A nanobody against a glyoxalase-family protein

A loop tryptophan, flanked by a leucine and a proline, was the most distinctive residue of this site on a glyoxalase/fosfomycin resistance/dioxygenase domain-containing protein from Actinomycetota. The binder was a nanobody of 117 residues. All the structures and outcomes here were predicted by models, and none was checked by experiment.

Target sequence: MNPALPARLPFMTTQAPTLTGISTVAIAVSDQDATKRLFEELGFETRFDGDVDVDFRWIGMAPPGGGTTLSVIATTDALPTGIDTGIRFITPDARAAHARLVDLGLRVGDLLDWPTAPLMFEFWDLDGNTMYVAEAE

Starting nanobody: QLQLVESGGGLVQAGGSLRLSCTASGSTNLMGWFRQGPGKEREFVAYIVVKSGSTYYADSVKGRFTISRDNAKNTLYLQMNSLKSEDTAVYYCAALYTEGFGLKQVWGKGTRVTVSS

Predicted starting complex, target first:
């Protein structure tokens, strides 16, 4: 009989998750250059901008130090504009972000200021795609 | 579009009571009251989480105001007791509801409360 080690703690083996991140989220737009400029005004940097096939230009953008990119793809019959994307951006200052988007001429929803919740709002890009912003560190 | 209709405002003497009502035309996730006094910005008063019944109050009204909801009628109430002159305002019902991937906000037209001394 082999005596058990007196403090043999449970051996925990964790597996790395099968998926480790979201690489990109995509929107369809009518003017890739105009949308690129919009997101540059919002502090995003271009990570990739090039043709990956005939008539298929891929733009990937992210804020400095950010991991997940926003992919800006030309609209097609299969990739419509004007959809509710569900994409939620982070800002350190929602009031300033709200004012900035209004100043850029975009349609911007009400700033939601309900206690116990972060400040948040929605906006529409140049093609009417619905997007969301929440205040966070 | 979701609509909110308030009622119950009026003139009341300081120390008195009023009950405000707000009926929603559809489902909501949160319902609450905001108010805007003369020359002031709109401020939070109270809200209720529809499913859980949890309530939240501004410090200025705690212990004097009670928010409640009749789920069957889609009706929000604000019982206002021990009213003070600084409670004079237009009271707005507000709601948050889900649509697509976001929360949408809707406001009522407001109901005036005047507290006289």
């Amino acid at each position: 009989m082999n005596p058990a080690l007196p403090a043999r703690l449970p051996f925990m083996t964790t597996q790395a998750p099968t998926l480790t991140g979201i690489s990109t989220v995509a929107i369809a737009v009518s003017d890739q250059d105009a949308t690129k400029r919009l997101f540059e005004e919002l502090g995003f940097e271009t990570r990739f901008d090039g043709d990956v096939d005939v008539d298929f230009r891929w733009i990937g953008m992210a804020p400095p130090g950010g991991g997940t990119t926003l992919s800006v793809i030309a609209t097609t019959d299969a990739l419509p504009t004007g959809i509710d994307t569900g994409i939620r951006f982070i800002t350190p200052d929602a009031r300033a972000a709200h004012a900035r988007l209004v100043d850029l001429g975009l349609r911007v929803g009400d700033l939601l200021d309900w206690p116990t919740a972060p400040l948040m709002f929605e906006f529409w890009d140049l093609d009417g795609n619905t997007m969301y912003v929440a205040e966070a560190e | 579009q979701l609509q909110l209709v308030e009622s119950g405002g009026g003139l009341v003497q300081a120390g008195g009571s009023l009950r405000l009502s707000c009926t929603a035309s559809g489902s909501t996730n949160l319902m609450g009251w905001f108010r805007q006094g003369p020359g002031k910005e709109r401020e939070f008063v109270a809200y209720i989480v529809v499913k859980s019944g949890s309530t939240y109050y501004a410090d200025s009204v705690k212990g004097r105001f009670t928010i409640s909801r009749d789920n069957a009628k889609n009706t929000l109430y604000l019982q206002m007791n021990s009213l003070k002159s600084e409670d004079t305002a237009v009271y707005y019902c507000a709601a948050l509801y889900t649509e697509g991937f976001g929360l949408k906000q809707v406001w009522g037209k407001g109901t005036r409360v005047t507290v006289s001394s």

Numbering runs sequentially along each chain and follows no antibody scheme. At the start, the target's Trp114 lay against binder residues Leu30, Phe34, Tyr47, Ala94 and Leu96. The binder's long CDR3 loop reached a second patch around the target's Asp84 and Tyr132, and also made a salt bridge to its Glu122.

The first design combined L30Y and K104R, and the calculation favored it over the start. The binder's Tyr30 lay against the target's Trp114 as leucine had, while Arg104 kept the salt bridge to the target's Glu122. An aromatic ring may offer the indole a broader surface, though this design alone could not separate the mutations. Both were carried forward.

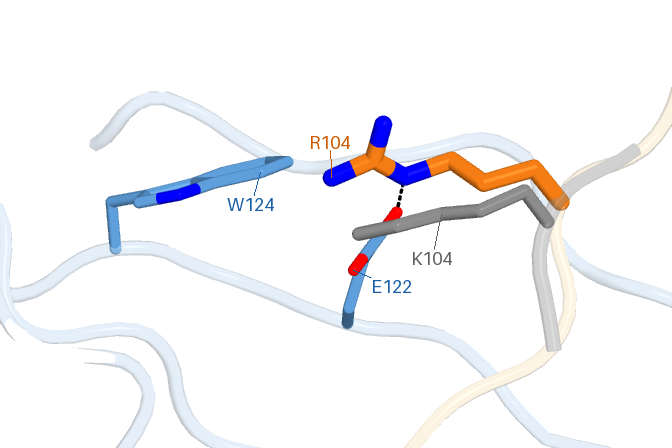
K104R beside the target's Glu122 and Trp124, with the old side chain in gray, the new one in orange and target residues in blue. Here and below, any dashes link polar atoms that lie close in one sampled model; a bond that most other predictions lack is treated as absent in the text.

G32I, Y47Q, G100H and F101N together were strongly disfavored against the best design so far. The nanobody could no longer be placed with confidence. Its Tyr47 had touched the target's Trp114 and hydrogen-bonded to the Pro115 backbone and Thr116, while its Phe101 had covered the Asp84 patch. With both regions altered, no single mutation could be blamed.

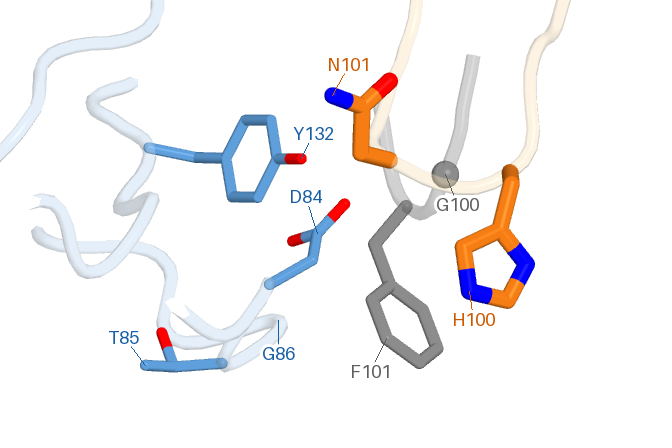
F101N and G100H laid onto the earlier design's pose, near the target's Asp84, Thr85, Gly86 and Tyr132.

G100R on its own was also heavily disfavored. The glycine had only grazed the target's Asp84, and arginine formed a salt bridge with it. However, the binder's Phe101 lost its backbone hydrogen bond to that aspartate, and Arg104 lost its packing against the target's Glu122. Glycine probably allowed a loop shape worth more than the new charge pair.

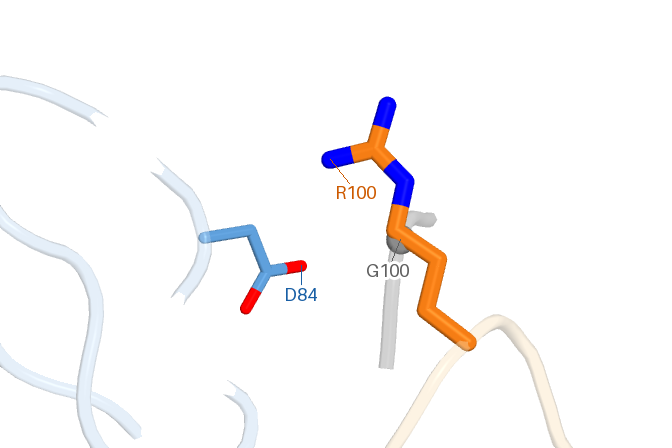
G100R beside the target's Asp84.

The reversion R104K left the calculation essentially indifferent. Either side chain rested against the target's Glu122 and formed a salt bridge, so either positive charge seemed to serve. This pointed to L30Y as the source of the earlier gain. The best design so far kept Arg104.

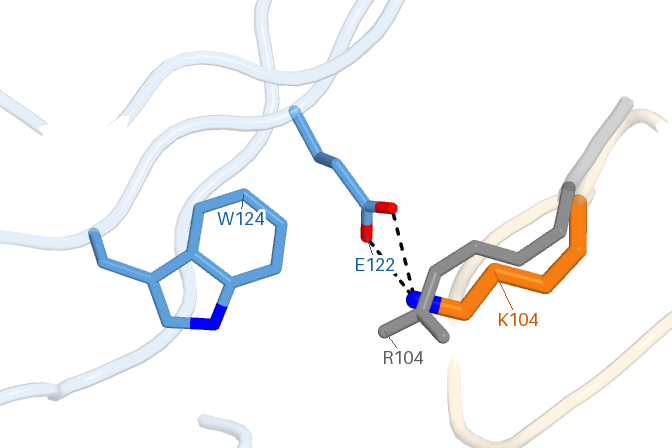
R104K with the target's Glu122 and Trp124.

Pairing F101N with L103M gave a design that the calculation disfavored. The binder's Asn101 kept the backbone hydrogen bonds to the target's Asp84 and Arg88 and added a side-chain bond to Asp84. Met103 settled against the target's Leu112, which leucine had scarcely reached. These apparent gains did not explain the result.

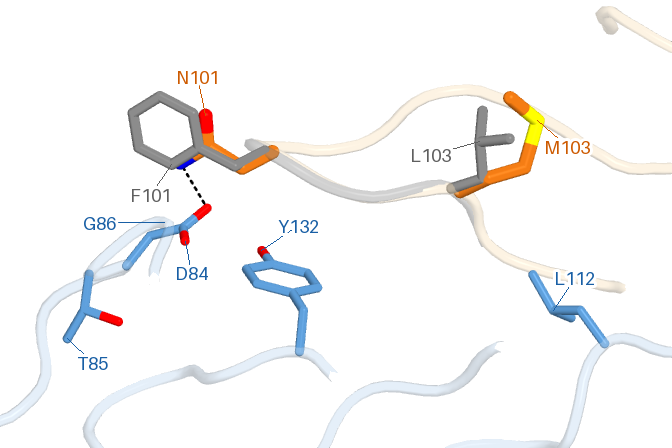
F101N and L103M among the target's Asp84, Gly86, Leu112 and Tyr132.

A94K was disfavored too. Like alanine, the lysine touched the target's Trp114, and it added a hydrogen bond to the Asp113 backbone. Other contacts appeared, but the binder lost the hydrogen bonds from its Tyr47 to the target's Pro115 and from its Gln105 to Trp114, along with the contact of its Tyr56 with Thr116. A long, charged side chain seemed to fit here only by disturbing its neighbors.

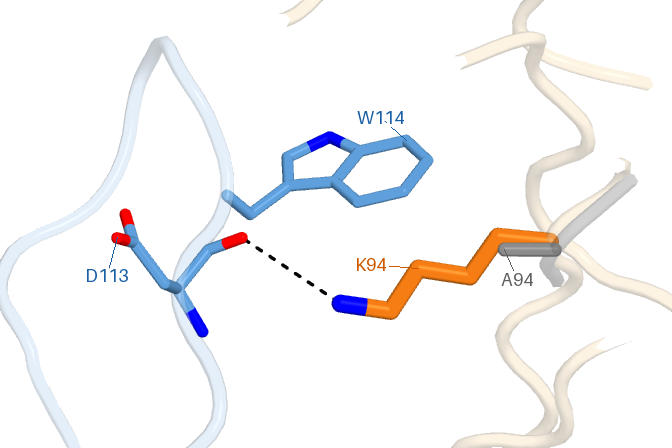
A94K next to the target's Asp113 and Trp114.

With Y56E and A94M, the design was strongly disfavored, and no reliable binding arrangement emerged. The binder's Tyr56 had rested on the target's Thr116, and Ala94 on the tryptophan. Losing the ring, crowding the tryptophan or both could have been responsible.

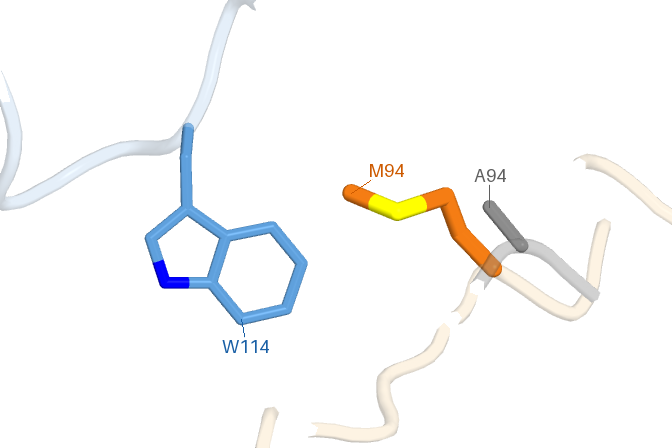
A94M beside the target's Trp114.

The combination of G32N, Y47D, Y56N and A94S was disfavored by a wide margin, again without a dependable placement. All these binder positions had faced the target's loop from Trp114 to Thr116. Making them more polar, and removing two aromatic rings, plausibly spoiled the surface that received it.

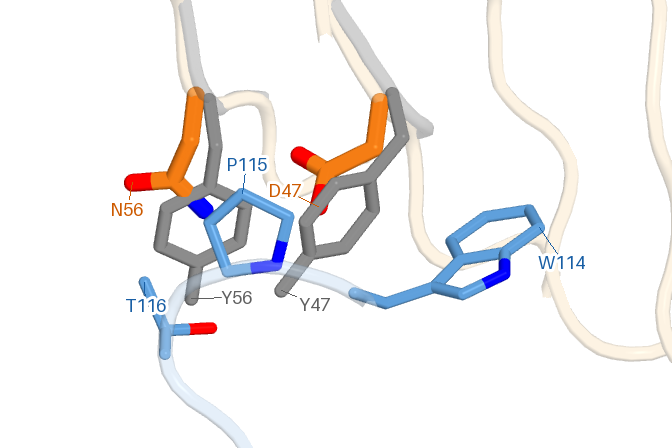
Y47D and Y56N superimposed on the earlier design's pose, with the target's Trp114, Pro115 and Thr116.

The single mutation L103V was disfavored by the calculation. Valine made fuller contact with the target's Leu112 than leucine had, so the contacts offered no clear cause. Its branching close to the backbone may have suited the binder's loop less well.

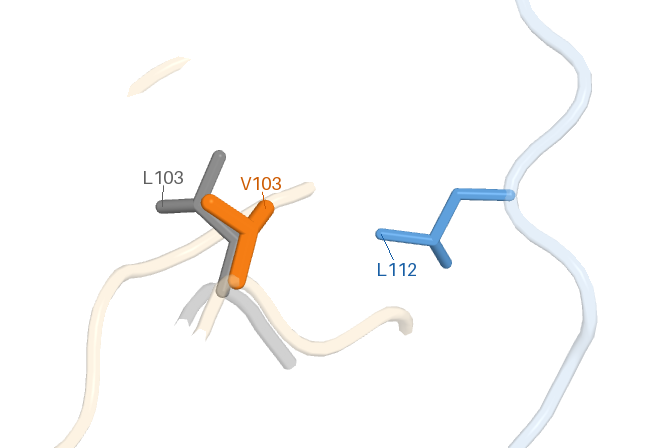
L103V near the target's Leu112.

Y47L, Y56E, G100V and F101R came together, and the calculation strongly disfavored them. The model found no convincing way to seat this nanobody. Aromatic side chains facing both the target's tryptophan loop and its Asp84 patch had gone, as had the binder's flexible Gly100, so the cause remained unresolved.

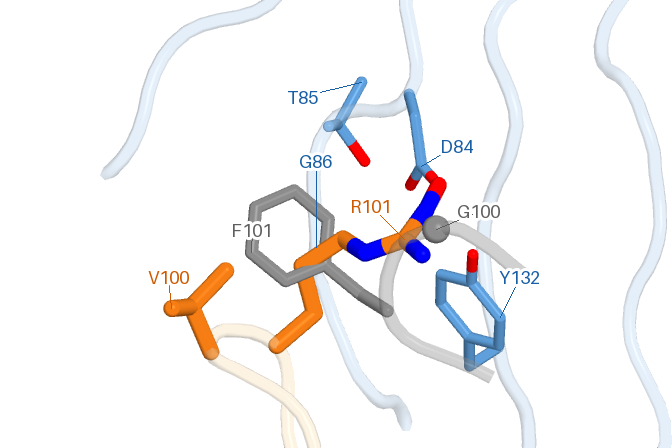
F101R and G100V with the target's Asp84, Thr85, Gly86 and Tyr132.

A design carrying L96M, E99H, F101N and L103M was favored and became the best design so far. The binder's Met96 kept the contacts with the target's Leu112 and Trp114, and His99 only brushed the target's Tyr132. Asn101 added a side-chain hydrogen bond to the target's Asp84 and a backbone bond to Tyr132, while Met103 now lay against the target's Met120.

Since F101N and L103M had been disfavored as a pair, the difference lay with L96M, E99H or both, perhaps in concert with that pair. Removing the binder's Glu99 may have eased repulsion from the target's Asp84, and a flexible methionine may have fitted better beside the tryptophan. All four mutations were carried forward.

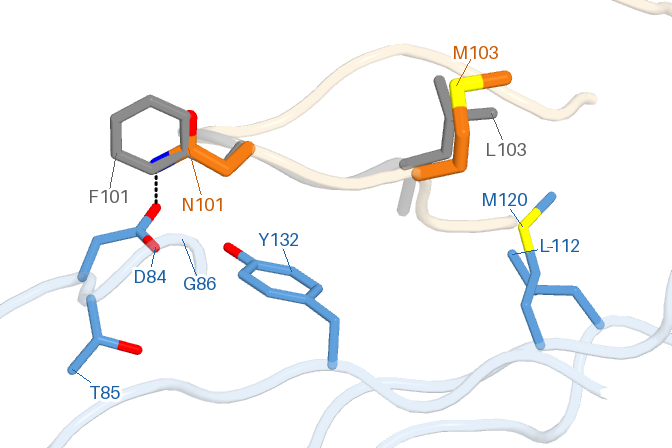
F101N and L103M with the target's Asp84, Gly86, Leu112, Met120 and Tyr132.

Y47L alone was favored by the calculation and was kept. Tyrosine had touched the target's Trp114 and hydrogen-bonded to the Pro115 backbone and Thr116, whereas leucine simply rested against Pro115. Hydrogen bonds that compete with water can be worth little, and a compact nonpolar side chain may have matched the proline ring better. The same mutation had earlier belonged to a strongly disfavored combination, which showed how poorly a group's outcome can describe one member.

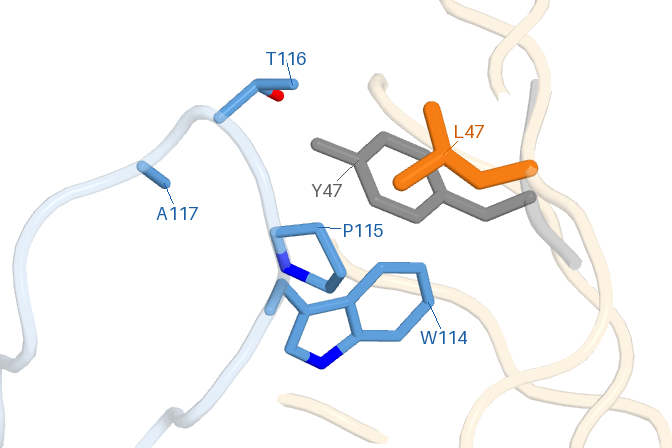
Y47L beside the target's Trp114, Pro115, Thr116 and Ala117.

Y30P, joined by the reversions M96L, N101F and M103L, was disfavored. Proline still touched the target's Trp114, but the binder's Leu96 no longer packed against the target's Leu112 or Met120, and Leu103 only skimmed them. Phe101 could not make asparagine's side-chain bond to the target's Asp84. Thinner packing around Met120 was one plausible cause among several.

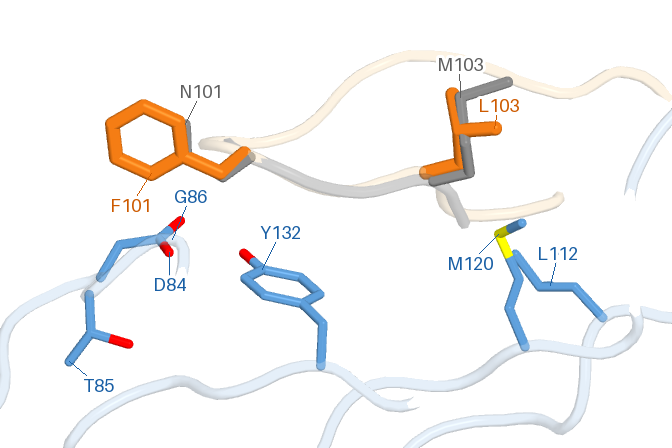
N101F and M103L among the target's Asp84, Gly86, Leu112, Met120 and Tyr132.

For M31F with A94M, the calculation was strongly unfavorable. The binder's Met94 still touched the target's Trp114, while Phe31 made no consistent contact where methionine had grazed that ring. The binder's Tyr30 and Met96 now reached the target's Pro118, and its Asn101 lost both hydrogen bonding and packing with Asp84. Added bulk near the tryptophan may have shifted the nanobody enough to loosen the other patch.

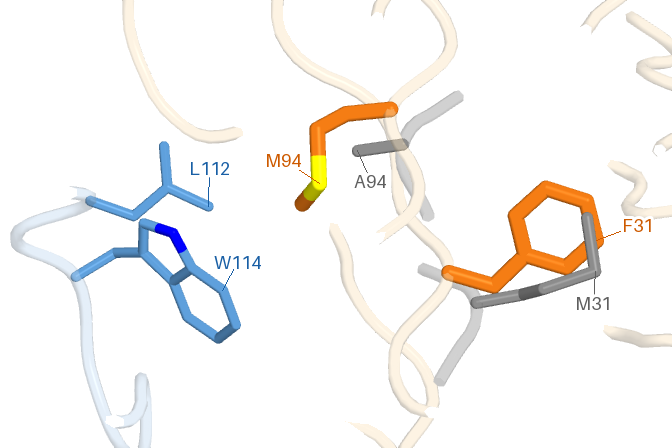
A94M and M31F near the target's Leu112 and Trp114.

The reversions L47Y, M96L, N101F and R104K were heavily disfavored as a set. The binder's Tyr47 regained its hydrogen bonds, and Lys104 kept the salt bridge without arginine's close approach to the target's like-charged Arg107. Against that, binder positions 96 and 103 both lost their packing with the target's Met120, and the side-chain bond from position 101 to Asp84 disappeared. Those losses may have added to the cost of giving up Leu47.

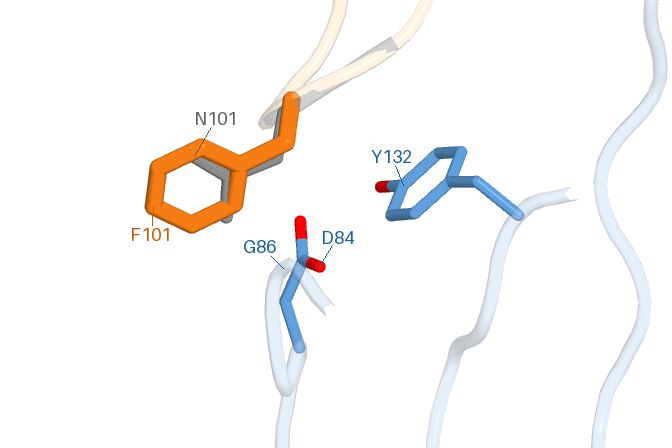
N101F with the target's Asp84, Gly86 and Tyr132.

G32V with A95L was strongly disfavored, leaving the nanobody's position uncertain. Both original binder residues had made only glancing contact with the target's Trp114. Larger side chains may have crowded its pocket or disturbed the nanobody's own fold.

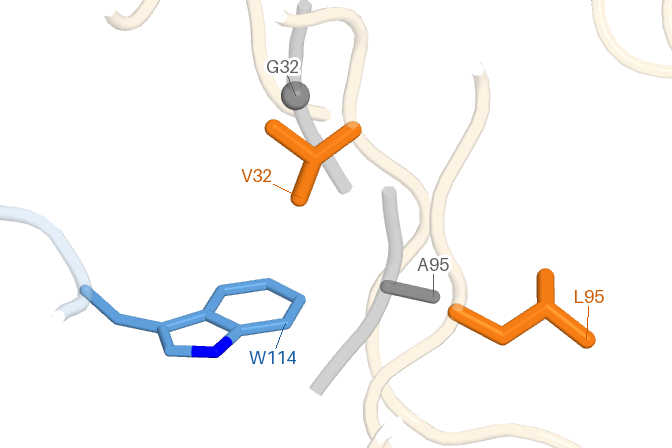
G32V and A95L beside the target's Trp114.

The best design overall carried L30Y, Y47L, L96M, E99H, F101N, L103M and K104R. The calculation strongly favored it over the start and predicted its interface with confidence.

Final nanobody: QLQLVESGGGLVQAGGSLRLSCTASGSTNYMGWFRQGPGKEREFVALIVVKSGSTYYADSVKGRFTISRDNAKNTLYLQMNSLKSEDTAVYYCAAMYTHGNGMRQVWGKGTRVTVSS

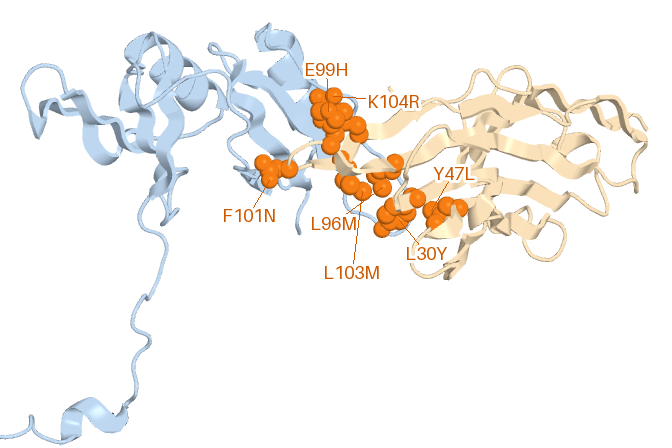
The whole final complex, with the target in pale blue, the binder in pale orange and side chains that differ from the start as orange spheres.

Against this target, the predictions favored a largely nonpolar pocket for Trp114, built from the binder's aromatic Tyr30 and Phe34, small Ala94 and flexible Met96, with Gln105 supplying a hydrogen bond. The binder's Phe44 and Leu47 covered the target's Pro115, with leucine preferred to tyrosine at 47, and its Tyr56 covered Thr116. At the second patch, the backbone of binder residue 101 bonded to the target's Asp84, Arg88 and Tyr132. Asparagine there and methionine at 103, against the target's Met120, were favored only alongside Met96 and His99. Either lysine or arginine at 104 served opposite the target's Glu122.

The predictions argued against arginine at binder position 100, lysine at 94 and valine at 103. More broadly, every design that replaced the binder's Gly32, Tyr56, Ala94 or Gly100 was disfavored, although 32 and 56 were never changed alone. They favored keeping the small residues small and both patches engaged, even when a larger side chain offered a new salt bridge or hydrogen bond.